The binder covers a mostly helical face of 50S ribosomal protein L30 from Candidatus Woesearchaeota. Lysines line one side of this surface and glutamates the other, with leucines and a valine between them.

Target sequence: MAKKKEISEELKLLKEKVKDGKAILGTERVLKQLRLGNLDRIFLASNCPSEVKKDLTINAGLVGATLIDLELSNEELGVLCKKNFFITVLGIVKE

The binder is a nanobody, numbered sequentially along its chain, whose binding loops are CDR1, CDR2 and CDR3.

Starting binder: EVQLVESGGGVVQPGGSLRLSCVASRIIENLQDIAWYRQTPGNQRDWLATIDEEGDTQYADSVKGRFTVSRDNAKNTVYLQMNSLRPEDTALYYCRDLILSYWGQGTLVTVSS

Computed backbone of the complex, before any changes:
Amino acid sequence: MAKKKEISEELKLLKEKVKDGKAILGTERVLKQLRLGNLDRIFLASNCPSEVKKDLTINAGLVGATLIDLELSNEELGVLCKKNFFITVLGIVKE
Amino acid sequence: EVQLVESGGGVVQPGGSLRLSCVASRIIENLQDIAWYRQTPGNQRDWLATIDEEGDTQYADSVKGRFTVSRDNAKNTVYLQMNSLRPEDTALYYCRDLILSYWGQGTLVTVSS
């Protein structure tokens, strides 16, 4: 599990990747790209539904992607990413 | 442990103004993305406004035009200027650093005649 300092570094990375257009937003879009092996890591909002988290955990394990549980709610993740919608799941595209 | 400290709350009449402040309890890191929330009893915290480290701001529709968030990086402080206050603005006001995951204890604002 990442420490609190490491989580803040991941959030800074997340912000940069969203700004650069290298993030995938939304559960179905993330799951699709995750299954294709196109994601380096995925972030889950604190209020991510348990069934969604279960699916993502299985798929991340199968392809070796890093899964990060956030303390931010989906509303707060949307605010952080400067979006006018809630973000429950976010993925970072491999370079 | 680092926490945020809100101040500037108080009792004010409708139409009045208050300025809230948000500072870190220790000077370890600069504040990053600061979001302001408020909460009334029995309800979830409502997001109001955010300012990022570059100074870009966002506002909820309910406070747009009345509240202004700003920052003074030299003092590592974020402000919430609240104008044209209404009784429905009565709440406990919180700040949170979305990157560093710091919360404050809240400062009470009461708007009543």

All structures and binding effects here are computed, and only experiments could confirm them. Each design makes swaps in the binder and is compared with the parent sequence, the best so far.

## Design 1: position 58

Q: What does Gln58→Asn do in CDR2?

A: The design is expected to be a weaker binder. Gln58 grazes the target's Val79 and Lys82, whereas Asn keeps no steady contact, perhaps because it is shorter. The binder's Asp52 also stops packing against Lys82.

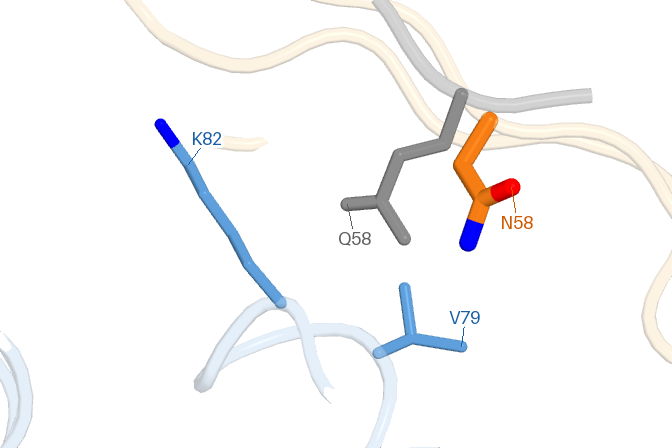
Gln58→Asn beside target Val79 and Lys82, with the old side chain gray, the new one orange and the target's residues blue. These views use one predicted model apiece and draw its polar contacts as dashes; the text goes by what most predictions agree on, which may be fewer bonds.

## Design 2: position 56

Q: How does Asp56→Asn, also in CDR2, fare?

A: Weaker binding is expected. Asp56 forms a salt bridge with the target's Lys82, which neutral Asn only brushes. The lost charge pairing probably outweighs a new bridge from binder Glu1 to target Lys4.

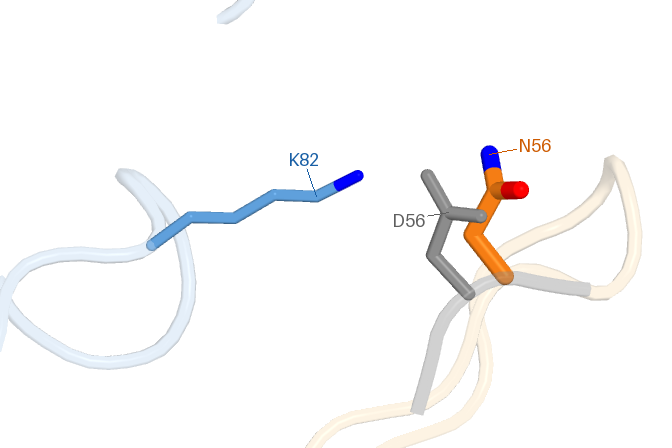
Asp56→Asn beside target Lys82.

## Design 3: position 100

Q: What follows from Leu100→Asn in CDR3?

A: Predicted binding is about the same. Both side chains only skim the target's Lys4 and Ser8, so there seems little to lose. Nearby, the backbone of binder Ile99 gains a hydrogen bond to Ser8, and binder Tyr102 settles against Lys4.

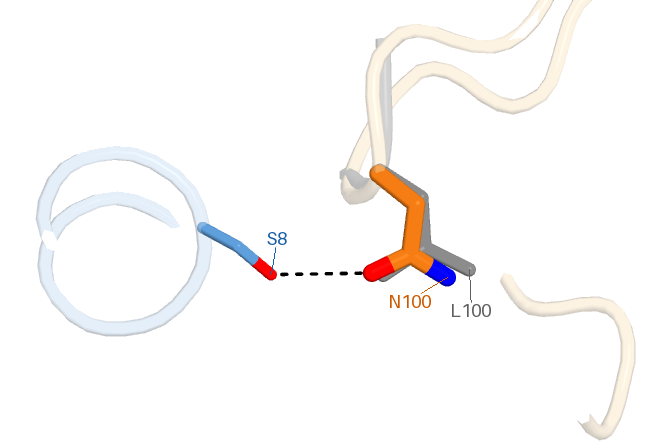
Leu100→Asn beside target Ser8.

## Design 4: positions 53 and 96

Q: What happens with Glu53→Asp in CDR2 and Arg96→His in CDR3?

A: This is expected to be a stronger binder, and it becomes the parent sequence. Glu53 has no steady partner, but Asp53 forms a salt bridge with target Lys15. His96 gives up arginine's bridge to target Glu76 and only grazes that residue and Leu72. Binder Tyr102 gains packing on Lys4, while framework Tyr37 loses its hydrogen bond to Glu76. Neither swap can be credited alone.

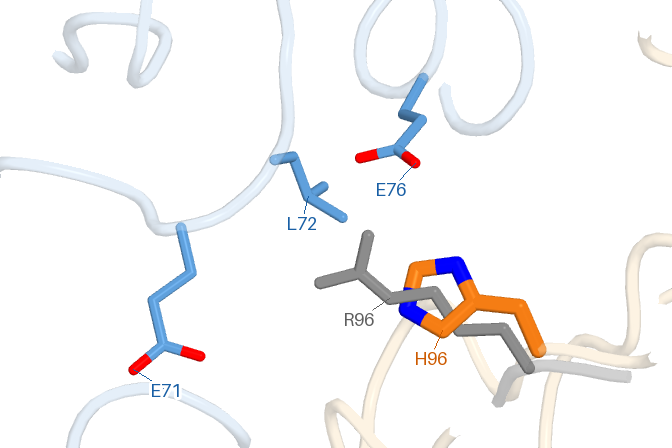
Arg96→His beside target Glu71, Leu72 and Glu76.

## Design 5: positions 52 and 98

Q: How do Asp52→Ser in CDR2 and Leu98→Met in CDR3 fare together?

A: A much weaker binder is expected. Asp52 packs against target Lys82 and pairs with its charge, while Ser hardly reaches it. Met98 keeps leucine's contact with target Leu80 and adds Leu72 and Glu76. The lost salt bridge is a plausible cause, though this pair cannot establish that.

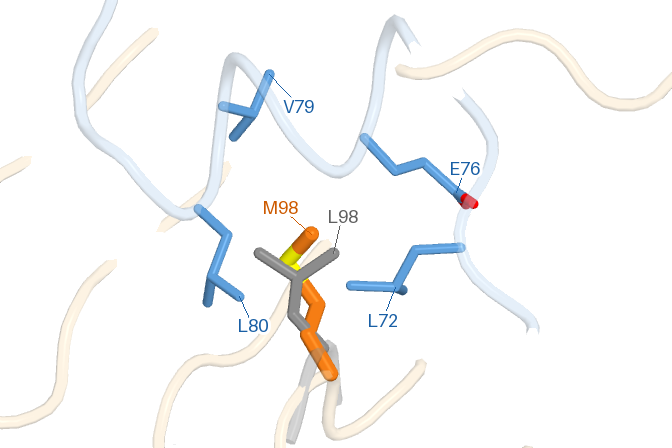
Leu98→Met beside target Leu72, Glu76, Val79 and Leu80.

## Design 6: position 33

Q: What does Asp33→Arg do in CDR1?

A: The design is expected to bind far more weakly. Asp33 packs against the target's Lys15 and Leu80 and forms a salt bridge with Lys15. With Arg, no reliable bound arrangement emerges, possibly because a long positive side chain now faces a lysine.

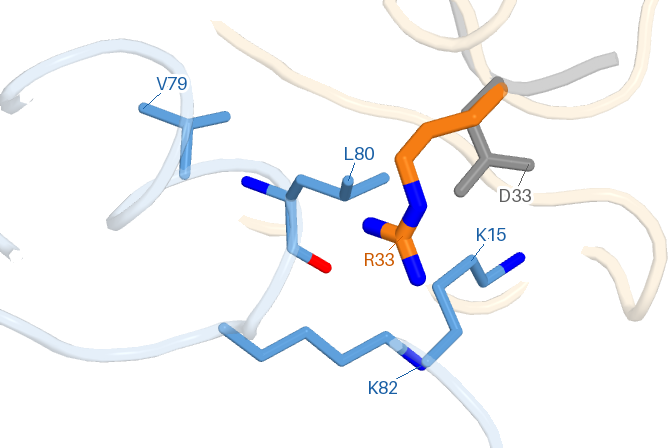
Asp33→Arg, laid onto the parent sequence's pose, beside target Lys15, Val79, Leu80 and Lys82.

## Design 7: position 33

Q: And what about Asp33→Tyr?

A: This too is expected to be a much weaker binder. Its placement is too uncertain to assign contacts. Tyrosine cannot replace the salt bridge to target Lys15, and its ring may crowd the site.

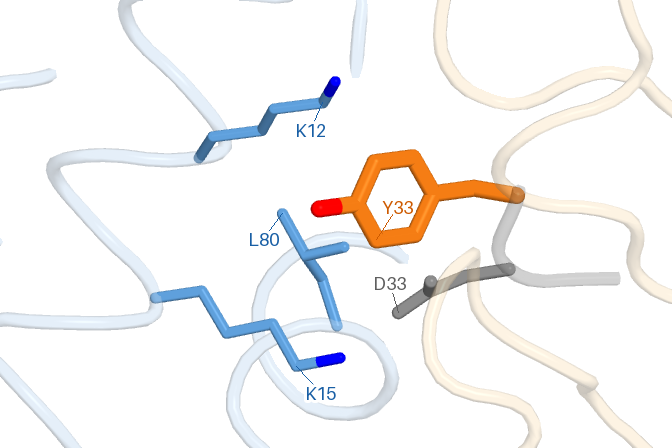
Asp33→Tyr beside target Lys12, Lys15 and Leu80.

## Design 8: position 33

Q: How does Asp33→Gln compare with the parent sequence?

A: Binding is expected to weaken. Gln33 hydrogen-bonds to target Lys15 and to the backbone of Val79 and Leu80, and still packs on Leu80. Binder Asp52 gains a salt bridge to Lys15 as Asp53 loses its own. Neutral hydrogen bonds seem only a partial substitute for Asp33's charge.

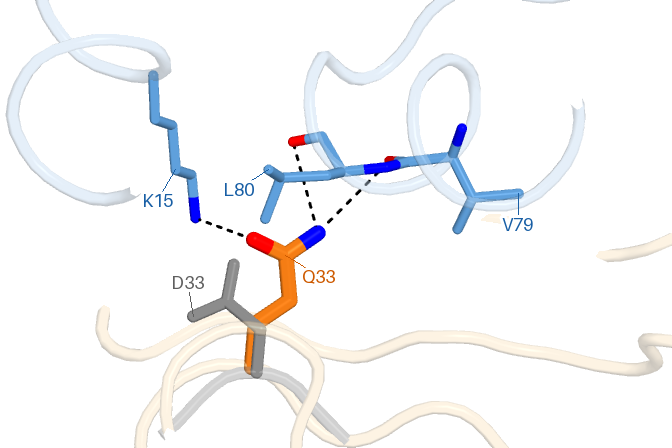
Asp33→Gln beside target Lys15, Val79 and Leu80.

## Design 9: positions 100 and 102

Q: What comes of Leu100→Arg with Tyr102→Pro in CDR3?

A: The pair is expected to make a weaker binder. Arg100, like leucine, only skims target Lys4 and Ser8, and Pro102 loses tyrosine's packing on Lys4. Either that loss or a positive charge near lysines could be responsible. New hydrogen bonds from binder Tyr37 and His96 to target Glu75 and Glu76, respectively, apparently do not compensate.

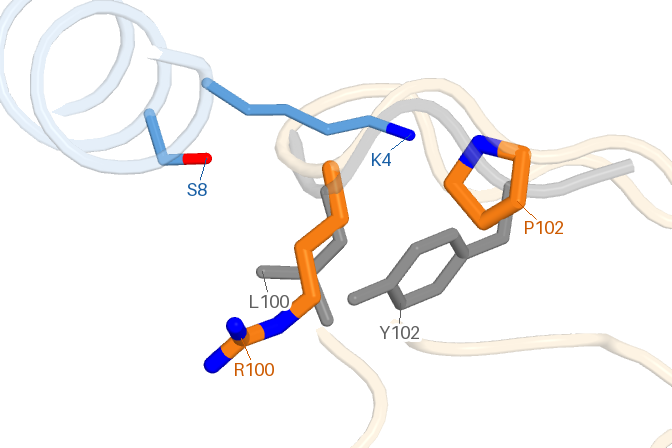
Leu100→Arg and Tyr102→Pro with target Lys4 and Ser8.

## Design 10: positions 33 and 100

Q: What is the effect of Asp33→Asn with Leu100→Asn?

A: Expected binding falls sharply. Asn33 still packs on target Lys15 and Leu80, but a hydrogen bond replaces the salt bridge. Asn100 hydrogen-bonds to target Ser8 and, through its backbone, to Lys4. Since Leu100→Asn alone changes little in the starting sequence, the missing charge at 33 is the likelier cause.

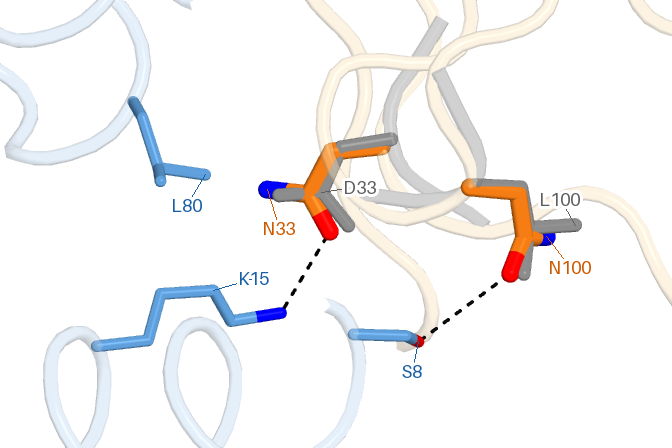
Asp33→Asn and Leu100→Asn with target Ser8, Lys15 and Leu80.

## Design 11: position 52

Q: What does Asp52→Asn do on its own?

A: It is expected to give a far weaker binder. Asn52 loses both the salt bridge and the packing with target Lys82, merely brushing it and Lys15. Binder Tyr102 also leaves Lys4. Because Asn is nearly the shape of Asp, the charge appears to be what matters, consistent with design 5.

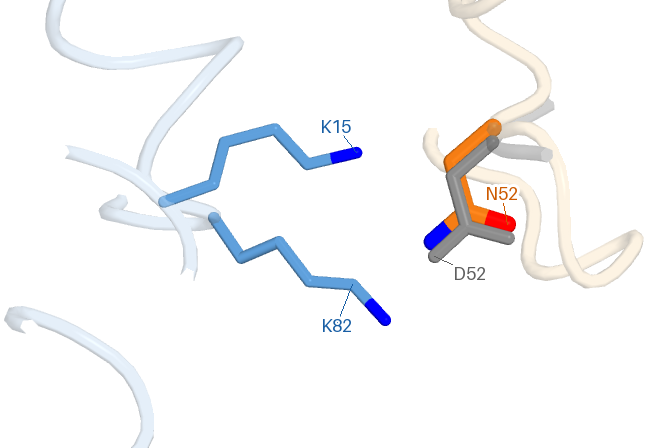
Asp52→Asn beside target Lys15 and Lys82.

## Design 12: positions 98 and 100

Q: How do Leu98→Met and Leu100→Glu work together?

A: A weaker binder is expected. Met98 extends its packing from target Leu80 to Leu72, Glu76 and Val79. Glu100 turns glancing contact into a hydrogen bond with target Ser8 and a salt bridge with Lys12. Between them, however, binder Ile99 loses its packing on target Leu11 and Leu80, which may offset those gains.

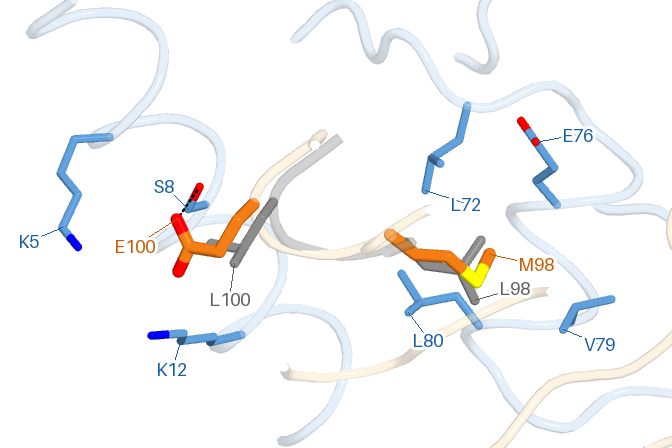
Leu98→Met and Leu100→Glu with target Lys5, Ser8, Lys12, Leu72, Glu76, Val79 and Leu80.

## Design 13: positions 52 and 99

Q: What happens when Asp52→Asn accompanies Ile99→Pro in CDR3?

A: The design is expected to be much weaker at binding, and no dependable complex emerges. In the parent sequence, Asp52 pairs with target Lys82, and Ile99 packs on target Ser8, Leu11, Lys12 and Leu80. Proline could distort the loop, but Asp52→Asn is already very costly alone, so proline's share is unknown.

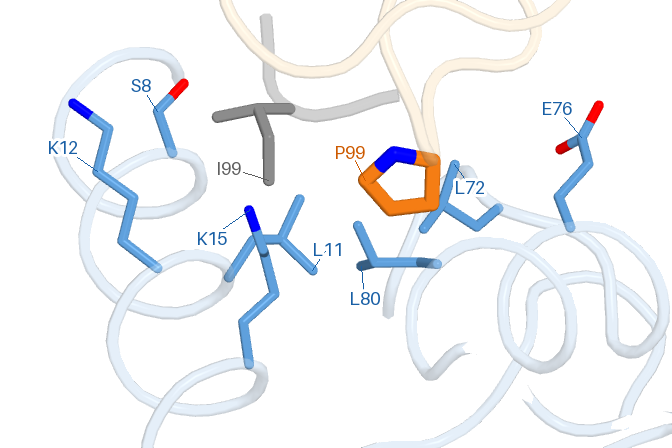
Ile99→Pro, laid onto the parent sequence's pose, beside target Ser8, Leu11, Lys12, Lys15, Leu72, Glu76 and Leu80.

## Design 14: position 53

Q: What follows from Asp53→Gly?

A: The expectation is a weaker binder. The salt bridge to target Lys15 disappears, as does the one from neighboring binder Glu54 to target Lys19. Glycine's flexibility may loosen this stretch of CDR2.

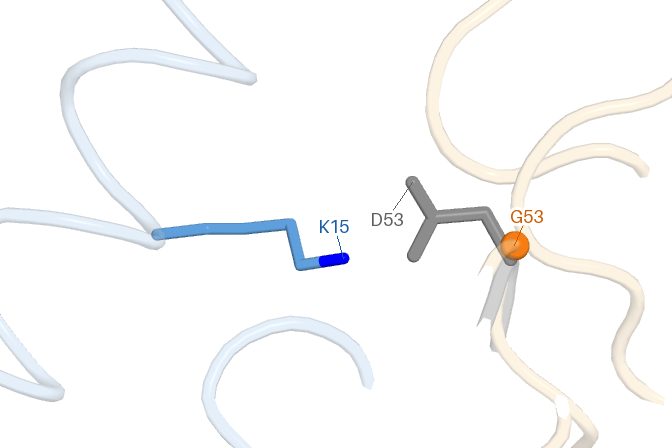
Asp53→Gly beside target Lys15.

## Design 15: position 100

Q: How does Leu100→Trp fare?

A: It is expected to be a stronger binder and is carried forward as the parent sequence. Where leucine only skims the surface, Trp100 packs on target Lys5 and Ser8, and its backbone hydrogen-bonds to Lys4. The broad ring probably covers this helix better than the other side chains tried. Binder Tyr37 also gains a hydrogen bond to target Glu75.

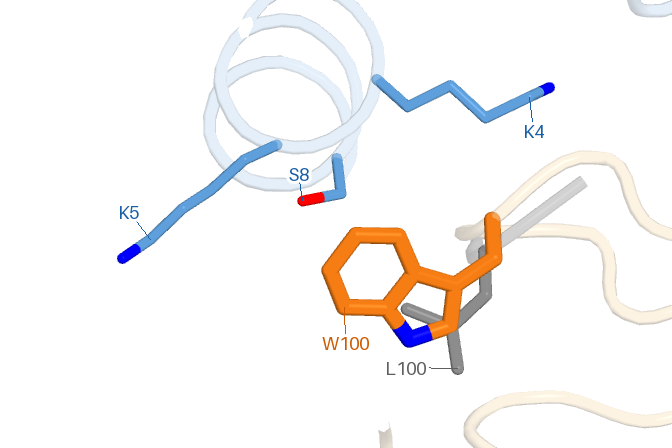
Leu100→Trp beside target Lys4, Lys5 and Ser8.

## Design 16: position 101

Q: What does Ser101→Tyr do in CDR3?

A: Stronger binding is expected, making this the new parent sequence. Ser101 packs only on target Glu71. Tyr101 lies against Glu71, Leu72 and Glu76, hydrogen-bonding to Glu76 and the Glu71 backbone. A ring with a polar tip seems to suit this partly oily, partly acidic patch. Binder Gln32 and His96 gain hydrogen bonds to target Lys12 and Glu76, respectively, while binder Thr50, Asp52 and Ile99 lose some packing.

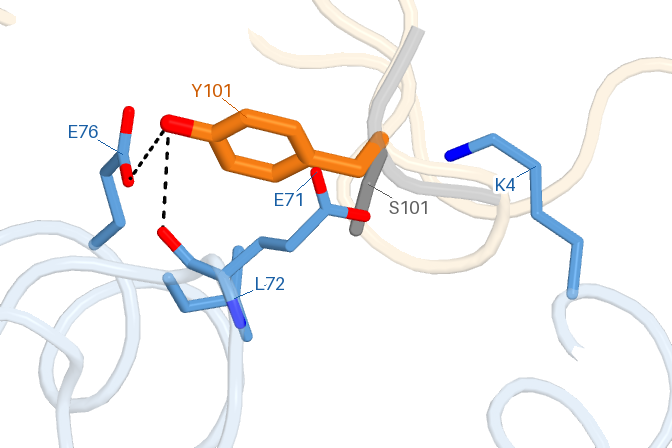
Ser101→Tyr beside target Lys4, Glu71, Leu72 and Glu76.

## Design 17: position 53

Q: What is the effect of Asp53→Ile?

A: Expected binding hardly changes, so the parent sequence stays. Ile53 has no steady contact, losing the bridge to target Lys15, and binder Gln32 releases Lys12. That bridge therefore looks dispensable here. Unlike glycine in the earlier parent, Ile preserves the pairing of binder Glu54 with target Lys19, which may explain the difference.

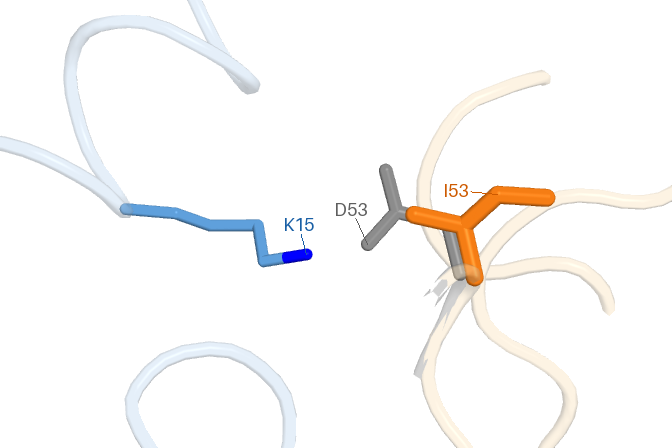
Asp53→Ile beside target Lys15.

## Design 18: position 102

Q: What comes of Tyr102→Phe?

A: The design is expected to be an equally strong binder and is not carried forward. Both rings pack against target Lys4, suggesting that the hydroxyl adds little.

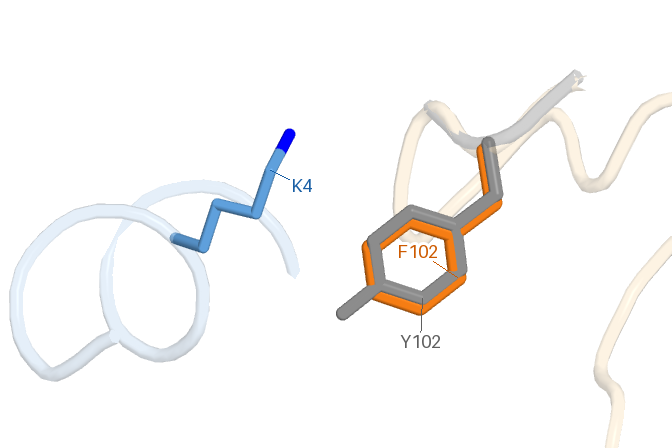
Tyr102→Phe beside target Lys4.

## Design 19: position 99

Q: How does Ile99→Val compare?

A: Predicted binding stays level, and the parent sequence is kept. In that sequence Ile99 packs only on target Ser8, a contact the smaller Val preserves. Binder Thr50, Asp52 and Leu98 gain some packing, while Gln32 loses its hydrogen bond to target Lys12.

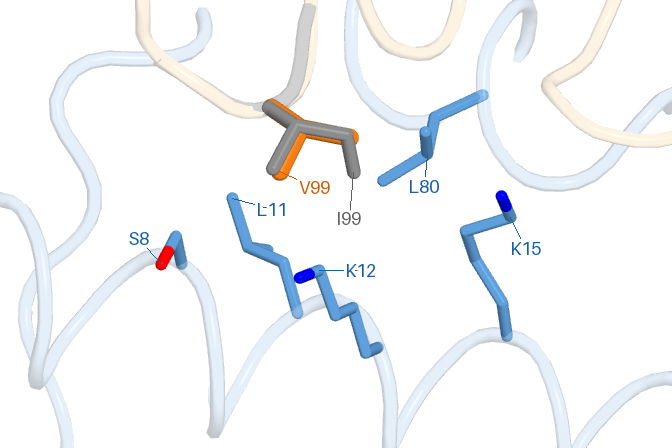
Ile99→Val beside target Ser8, Leu11, Lys12, Lys15 and Leu80.

## What this target wants

Design 16 is the best overall, carrying Glu53→Asp, Arg96→His, Leu100→Trp and Ser101→Tyr. It is expected to be a far stronger binder than the start, and its interface is modelled with confidence.

Final binder: EVQLVESGGGVVQPGGSLRLSCVASRIIENLQDIAWYRQTPGNQRDWLATIDDEGDTQYADSVKGRFTVSRDNAKNTVYLQMNSLRPEDTALYYCHDLIWYYWGQGTLVTVSS

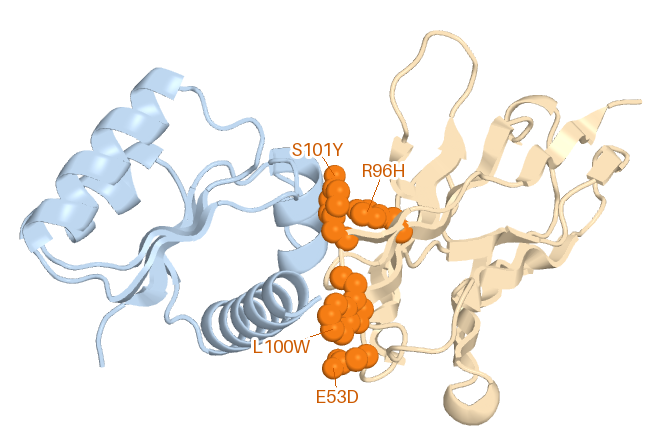
The whole final complex, with the target pale blue, the binder pale orange and the side chains that differ from the start as orange spheres.

The predictions favor negative charge in CDR1 and CDR2 facing the target's lysines: above all Asp33 against Lys15 and Asp52 against Lys82, supported by Asp56. Binder Glu54 pairs with target Lys19, while position 53 accepts Asp or Ile.

In CDR3 they favor aromatic rings: Trp100 along the target's Lys4, Lys5 and Ser8, Tyr101 across its Glu71, Leu72 and Glu76, and Tyr or Phe at 102 against Lys4. Binder Leu98 and framework Trp47 cover target Leu80 and Val79, respectively, and Ile or Val serves at 99.

They disfavor neutralizing binder positions 33, 52 or 56, placing bulk or positive charge at 33, glycine at 53 and shortening Gln58. Met98 and the CDR3 prolines appear only in paired swaps predicted to bind more weakly, so their individual costs remain uncertain.